The target was a putative bacterial cAMP phosphodiesterase.

Target sequence: MAARSLRHLIRDATLAKDDRPTVIAMHHPPFATGIAHMDALGLEGADALAQLLRQHPQVERLLCGHLHRSIQCRFGGTLASTCPSPAHQVALDLRADGPDCFVLEPPGYQLHLWHAGRLVSHTCVVGAYAGPYRFREGMC

Starting binder: MLEEIKKIARRIVRENSDIKADSIKVTPDGTVLVYDPDGNESEYDLKKVEKAVVDLGDMQLIVINDDDDF

Predicted starting complex, target first:
Amino acid sequence: MAARSLRHLIRDATLAKDDRPTVIAMHHPPFATGIAHMDALGLEGADALAQLLRQHPQVERLLCGHLHRSIQCRFGGTLASTCPSPAHQVALDLRADGPDCFVLEPPGYQLHLWHAGRLVSHTCVVGAYAGPYRFREGMC
Amino acid sequence: MLEEIKKIARRIVRENSDIKADSIKVTPDGTVLVYDPDGNESEYDLKKVEKAVVDLGDMQLIVINDDDDF
Repeated sequence: MAARSLRHLIRDATLAKDDRPTVIAMHHPPFATGIAHMDALGLEGADALAQLLRQHPQVERLLCGHLHRSIQCRFGGTLASTCPSPAHQVALDLRADGPDCFVLEPPGYQLHLWHAGRLVSHTCVVGAYAGPYRFREGMC
Repeated sequence: MLEEIKKIARRIVRENSDIKADSIKVTPDGTVLVYDPDGNESEYDLKKVEKAVVDLGDMQLIVINDDDDF
């Protein structure tokens, strides 16, 4: 199956018309993560995307999924990242012949906040946990 | 601090043309959850759309549906 050119999906004059800070969300990361069985189809067209992103420095973040892990990489002059899954996580196996496995690490998600011209990301863990507790009563 | 985060989220997600929004959550599967100031939740499934541009005032969010692995 021929991979789609990611350049077509964001090139329709969107980045050329608007120089405001921009966050792009997509499913496949365009960078190699080191988990070989997951890196496949997301890499086709990656060089063209990286070139496009370098031409548009208003792009602050490239948010991705697919890997079911929190992974970060500088890509095209911006920060590209993946996010934990609320279900199963991909096993962290960096061998070239590593098997396609999952692991029951804590489910997670990310909450993204635009603050003072920056995207701030919080990685959250699904579940019920004791607290909150005050650090100090009456000290503030 | 929680109230400051809410205020900033309102500014980020405010004024999507048909949505009064206080905060936004984007999941790895492409679901967007938008919460208004009253706490009501609206769900947008961006898997059915190839590209969406969300105008958030001070910034924009571009969501690309490139998911071929169902």

However plausible, the structures and binding effects described here were computed, not measured.

The first candidate carried p.Ile12Val in the binder's helix, p.Ile64Val in its fifth strand and p.Asp69Thr in its tail. The starting binder could not be placed reliably on the target, so the old residues had no assignable partners. Binding-wise, the variant was predicted to be essentially unchanged. It too lacked a dependable pose, and the starting binder remained the current lead.

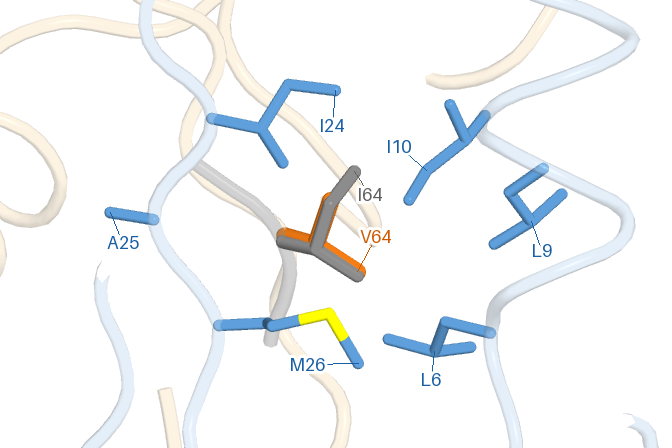
Binder p.Ile64Val near target Leu9, Ile24 and Met26, with the old side chain gray, the new one orange and target residues blue. The close-ups each come from a single predicted structure, whose polar contacts are dashed; the text follows the consensus of the predictions, so the two can differ.

Next came p.Ser23Glu in the binder's first strand and p.Gln60Lys in its fifth, again at positions without known partners. The predicted direction of binding was flat. Adding these charges left the placement uncertain, and neither was kept.

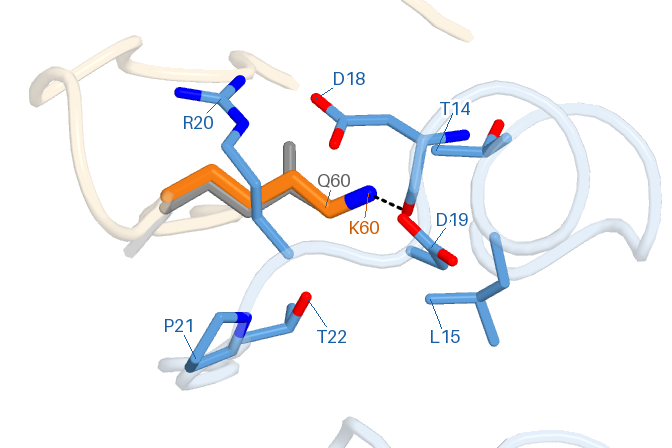
Binder p.Gln60Lys near target Asp18, Arg20 and Thr22.

The third candidate combined p.Gln60Lys with p.Ile19Leu in the helix and p.Asp22Thr in the first strand; none of the old residues had established contacts. The complex was likely far tighter, by prediction, and this became the current lead. A credible pose emerged, with binder Leu19 against target His115 and binder Thr22 pairing backbones with target Trp114. Binder Lys60 formed a salt bridge with target Asp18, a hydrogen bond to target Thr22 and backbone bonds with target Pro21 and Val23. Threonine suits strands better than aspartate and may have helped the pairing, but no substitution was isolated.

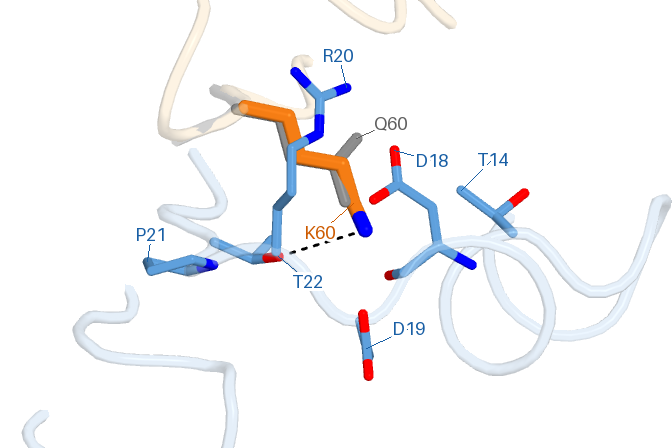
Binder p.Gln60Lys beside target Asp18, Pro21 and Thr22.

Candidate four introduced the loop substitutions p.Gly57Asn and p.Asp66Arg. Binder Gly57 had hydrogen-bonded through its backbone to target Arg20, while binder Asp66 lay against target Met26, His27 and His28, bonding to the last. Binding-wise, the prediction was severely impaired, and the pair was dropped. No reliable pose survived. The loop may have needed glycine's flexibility, or long, positive arginine may have fitted poorly among the histidines.

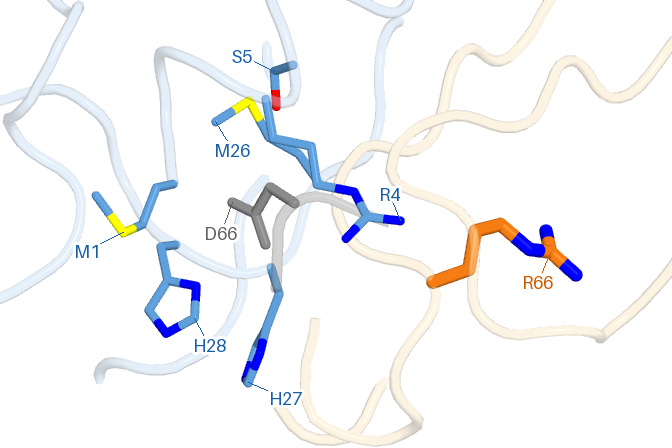
Binder p.Asp66Arg, overlaid on the earlier pose, near target Met26, His27 and His28.

Then came p.Glu50Ala in a loop and p.Lys51Glu in the fourth strand. Binder Glu50 had grazed target Arg4; binder Lys51 had rested on target His8 and hydrogen-bonded to target Thr14. In summary, predicted binding moved neither way, and the current lead stood. Binder Ala50 had no lasting partner, and Glu51 only brushed target Ile10, Arg11 and Thr14. Tolerance of a charge reversal suggested that this patch contributed little.

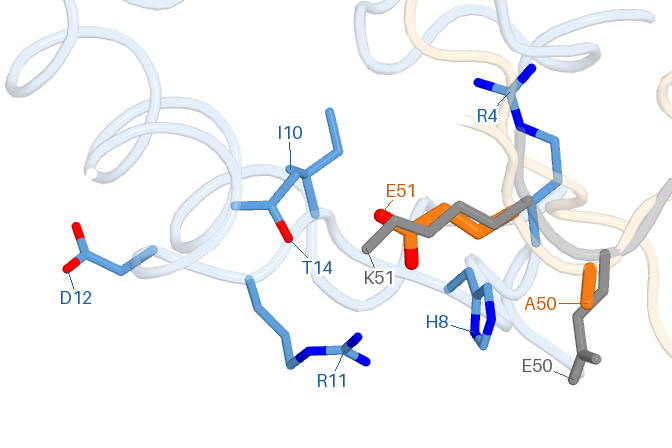
Binder p.Lys51Glu and p.Glu50Ala near target Arg4, His8 and Thr14.

Candidate six bore p.Met1Glu, p.Pro28Val and p.Lys51Leu. Binder Met1 had touched target Pro86, and Lys51 target His8 and Thr14. Binder loop residue Pro28 had nestled against target His68 and Cys83 to Ser85, with backbone bonds to target His27 and His66. The modelled complex was likely no different from the current lead's, so nothing was kept. Binder Glu1 still met target Pro86, and Leu51 met target Ala13. Binder Val28 lost the backbone bonds but covered target His66, His68, Ser85 and Pro86, so compact nonpolar packing apparently sufficed.

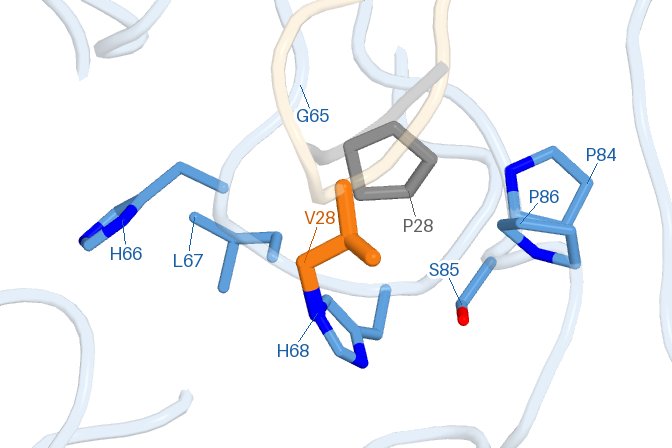
Binder p.Pro28Val among target His66, His68, Ser85 and Pro86.

The seventh candidate held p.Leu19Asp, p.Ala21Asn and p.Lys51Phe. Binder Leu19 had leaned on target His115, loop residue Ala21 had skimmed target Trp114 and His115, and Lys51 had met target His8 and Thr14. Binding-wise, the variant was predicted to be impaired, and it was discarded. Binder Asp19 lost its contact, Asn21 stayed marginal, and Phe51 lay on target Leu9 and Thr14. A charge replacing leucine may have unsettled the helix, though the contacts did not single out a cause.

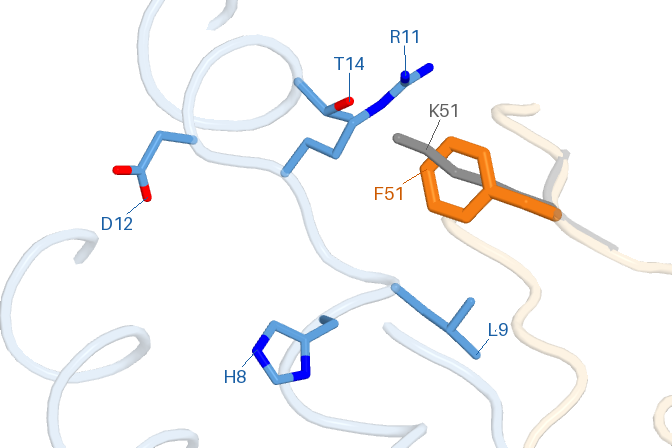
Binder p.Lys51Phe near target His8, Leu9 and Thr14.

Next were p.Pro28Lys, p.Leu61Gln and p.Ile64Thr. Binder Pro28 had occupied its site by target His66 and His68. In the binder's fifth strand, Leu61 had covered target Val23, and Ile64 had touched target Ser5 and Leu9 while pairing backbones with target Ala25. Predicted binding went sharply downward, and the current lead stayed. The pose became unreliable, plausibly because polar side chains had replaced nonpolar ones at several packing sites together.

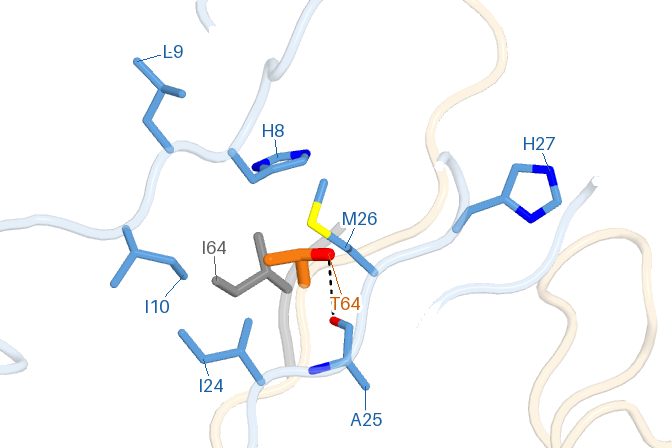
Binder p.Ile64Thr near target Leu9, Ala25 and Met26.

Candidate nine paired p.Gly57Ala with p.Ile62Leu. Binder Gly57 had bonded to target Arg20; fifth-strand Ile62 had packed against target Thr14, Leu15, Thr22 and Ile24. The predicted complex was much looser than with the current lead, and it was rejected. Binder Ala57 scarcely reached target Arg20. Binder Leu62 kept the strand's backbone bonds but lost target Leu15 and Thr22. Isoleucine's branching may have fitted better, although losing Gly57 had now accompanied another large drop.

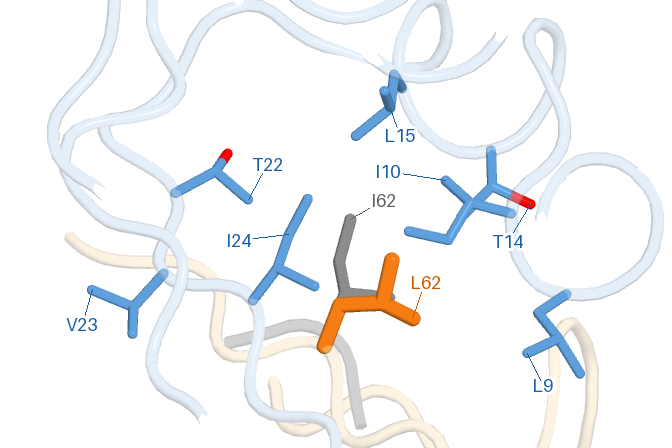
Binder p.Ile62Leu among target Thr14, Leu15, Thr22 and Ile24.

The tenth candidate carried p.Lys51Asp, p.Asp55Glu and p.Asp58Phe. Binder Lys51 had contacted target His8 and Thr14, fourth-strand Asp55 had formed a salt bridge with target Arg20, and loop residue Asp58 had hydrogen-bonded to target Trp114. Binding-wise, it was impaired in the prediction and went no further. Binder Asp51 had no stable partner, Glu55 kept the bridge, and Phe58 merely packed on target Trp114. Since an acid at 51 had been tolerated earlier, the lost bond to tryptophan was a plausible cost.

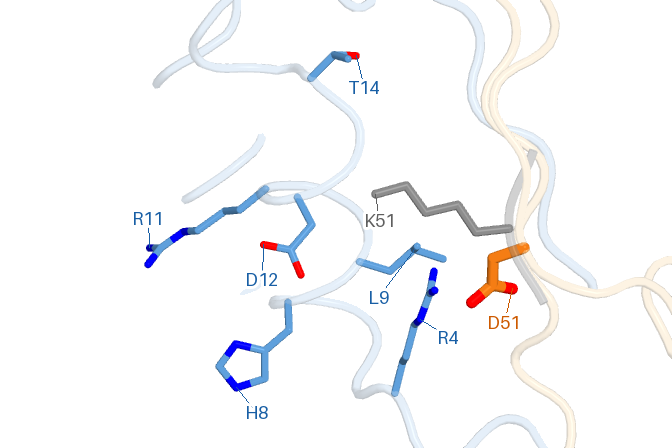
Binder p.Lys51Asp near target His8, Asp12 and Thr14.

Candidate eleven introduced p.Glu50Asp and p.Asp55Phe. Binder Glu50 had hardly touched target Arg4, whereas Asp55 had paired with target Arg20. The computed direction was steeply downward, leaving the current lead in place. The binder shifted: its Asp50 reached target Gly65 and His68, and its Phe55 settled on target Val23, Leu63 and His112. Its first strand lost backbone bonds to target His112 and Trp114. Replacing a charged anchor with an aromatic ring may have encouraged a poorer docking arrangement.

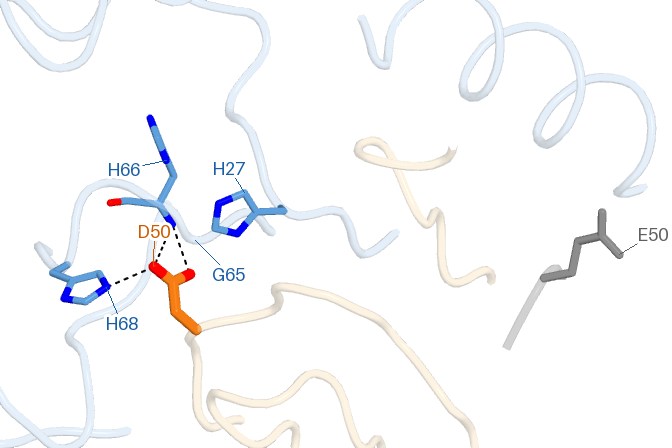
Binder p.Glu50Asp, with the old binder overlaid on the new pose, near target Gly65 and His68.

Then came p.Lys25Phe and p.Val26Thr in the first strand. Binder Lys25 had lain across target Tyr109 and Leu111, and Val26 against target Leu63. The complex was predicted to be tighter, and this candidate became the current lead. Binder Phe25 kept lysine's partners, offering that aromatic and aliphatic patch an uncharged ring. Binder Thr26 paired backbones with target Gln110 and hydrogen-bonded to target His112, adding polarity while retaining valine's branched shape. Either substitution, or both, could have supplied the gain.

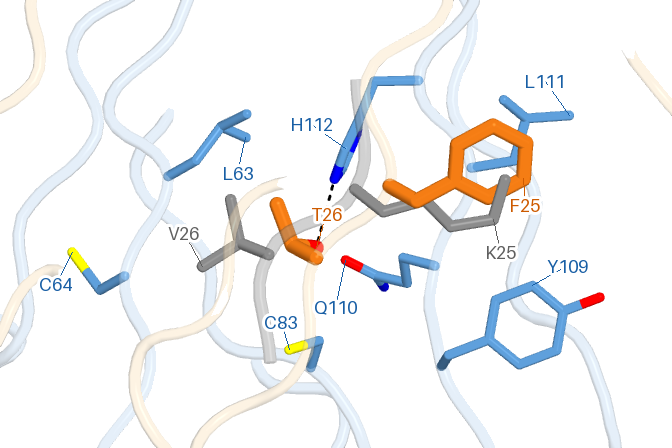
Binder p.Val26Thr and p.Lys25Phe beside target Tyr109, Gln110, Leu111 and His112.

Candidate thirteen bore p.Asp58Met and p.Lys60Tyr. Binder Asp58 had bonded to target Trp114, and Lys60 to target Asp18 and Thr22. Binding-wise, the modelled variant was impaired, so both were dropped. Binder Met58 only rested on target Trp114, while Tyr60 traded its salt bridge for hydrogen bonds to target Asp18 and Arg20. As before, a nonpolar residue at 58 accompanied a decline, hinting that the bond to tryptophan mattered.

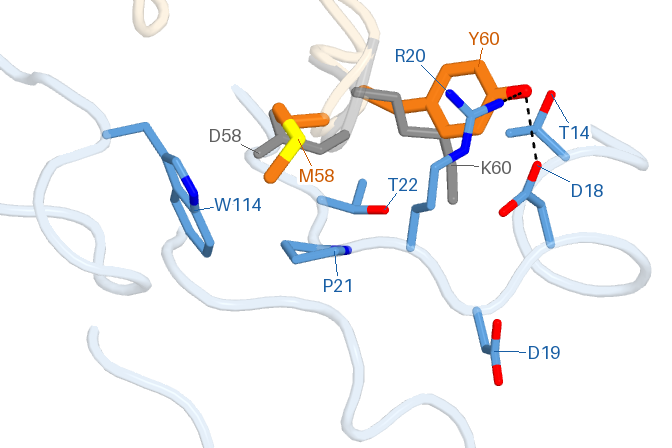
Binder p.Lys60Tyr and p.Asp58Met near target Asp18, Arg20 and Trp114.

Next were p.Phe25Arg, p.Leu61Met and p.Asp67Tyr. Binder Phe25 had covered target Tyr109 and Leu111, Leu61 target Val23, and tail residue Asp67 target His28. Predicted binding headed far downward, and the current lead was retained. Binder Arg25 kept only target Tyr109, Met61 stayed on target Val23, and Tyr67 moved to target His27. Binder Thr26 also lost its bond to target His112. A charge on the nonpolar patch may have disturbed the strand, though the other substitutions could have contributed.

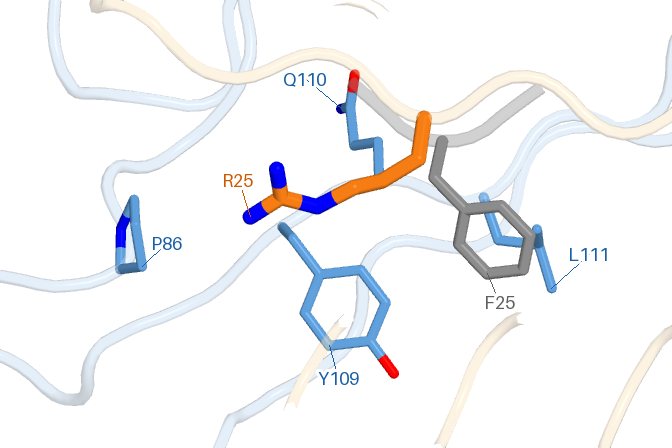
Binder p.Phe25Arg beside target Tyr109 and Leu111.

Candidate fifteen combined p.Glu50Arg, p.Lys60Arg and p.Ile64Ala. Binder Glu50 had lacked a lasting partner, Lys60 had bridged to target Asp18, and Ile64 had packed on target Leu9 and Met26. The computed complex was much looser than the current lead's and was set aside. Binder Arg50 found no steady partner, while Arg60 lost the salt bridge but bonded to the backbone of target Thr14, Leu15 and Asp18. Binder Ala64 no longer reached target Met26, suggesting an underfilled hydrophobic site.

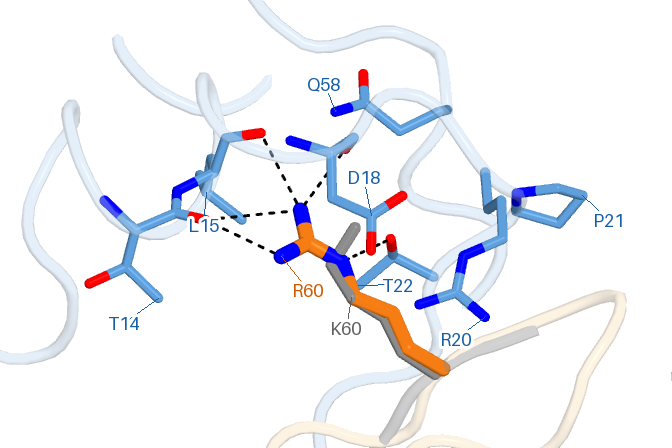
Binder p.Lys60Arg near target Thr14, Leu15 and Asp18.

The sixteenth candidate held p.Val53Phe in the fourth strand and p.Asp68Glu in the tail. Binder Val53 had sat on target Thr14, and Asp68 had grazed target Ala2. Binding-wise, the variant was predicted to be impaired, and it was not adopted. Binder Phe53 still met target Thr14, Glu68 brushed target Met1, and Lys60 lost its bond to target Thr22. Crowding by the ring was possible, but the contacts offered no clear explanation.

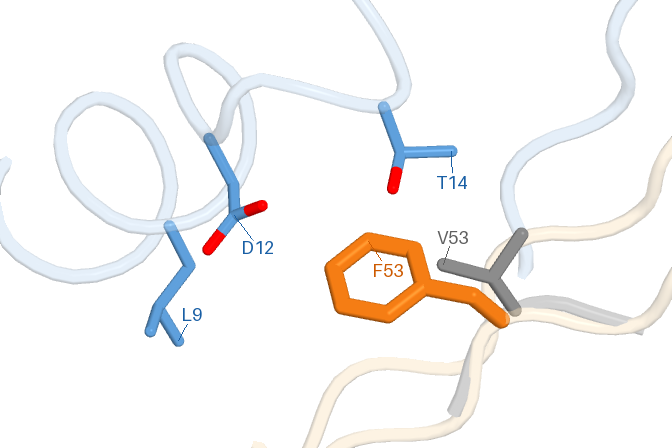
Binder p.Val53Phe near target Leu9, Asp12 and Thr14.

Candidate seventeen carried p.Ile8Glu in the helix and p.Lys60Glu. Binder Ile8 had packed on target Tyr109, and Lys60 had paired with target Asp18. The predicted direction was level, and the current lead stood. Binder Glu8 barely reached target Tyr109. Binder Glu60 sat near the like charge of target Asp18 but bridged to target Arg20 and kept its backbone pairing. With both charges nearby, this site apparently could accommodate either sign.

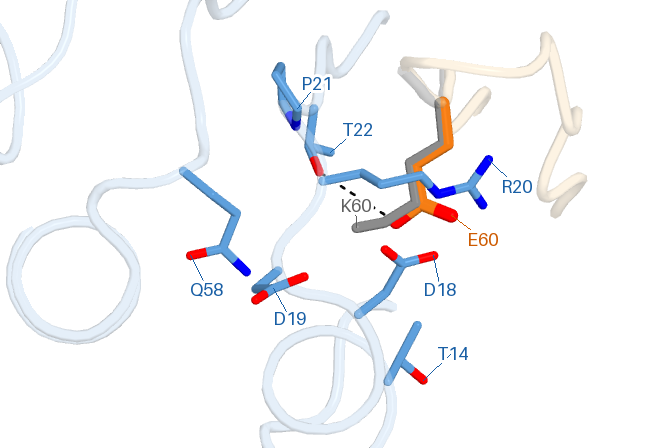
Binder p.Lys60Glu between target Asp18 and Arg20.

The best design overall was candidate twelve, carrying p.Ile19Leu, p.Asp22Thr, p.Lys25Phe, p.Val26Thr and p.Gln60Lys. It had a confidently modelled interface and was predicted to bind far better than the start.

Final binder: MLEEIKKIARRIVRENSDLKATSIFTTPDGTVLVYDPDGNESEYDLKKVEKAVVDLGDMKLIVINDDDDF

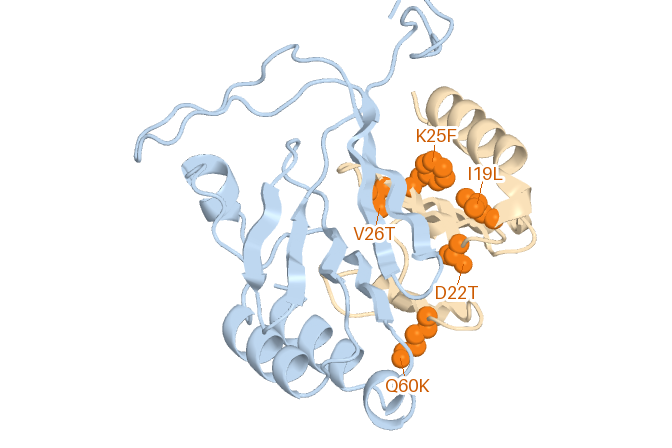
The final complex, with the target pale blue, the binder pale orange and side chains differing from the start as orange spheres.

The predictions favored a binder that paired backbones along two target stretches: binder residues 22, 24 and 26 with target Trp114, His112 and Gln110, and binder residues 60, 62 and 64 with target Pro21, Val23 and Ala25. They favored an aromatic residue at binder position 25 over target Tyr109 and Leu111, threonine at 26 beside target His112, a compact nonpolar residue at 28, and leucine at 61 with isoleucines at 62 and 64. Polar support came from binder Asp55 at target Arg20, Asp58 at target Trp114 and Asp66 at target His28, while binder position 60 accepted lysine or glutamate.

Because substitutions came in groups, the warnings were tentative. The predictions argued against replacing binder Gly57, shrinking or polarizing the fifth strand's hydrophobic side chains, returning a positive charge to position 25, and exchanging the interface aspartates for bulky residues.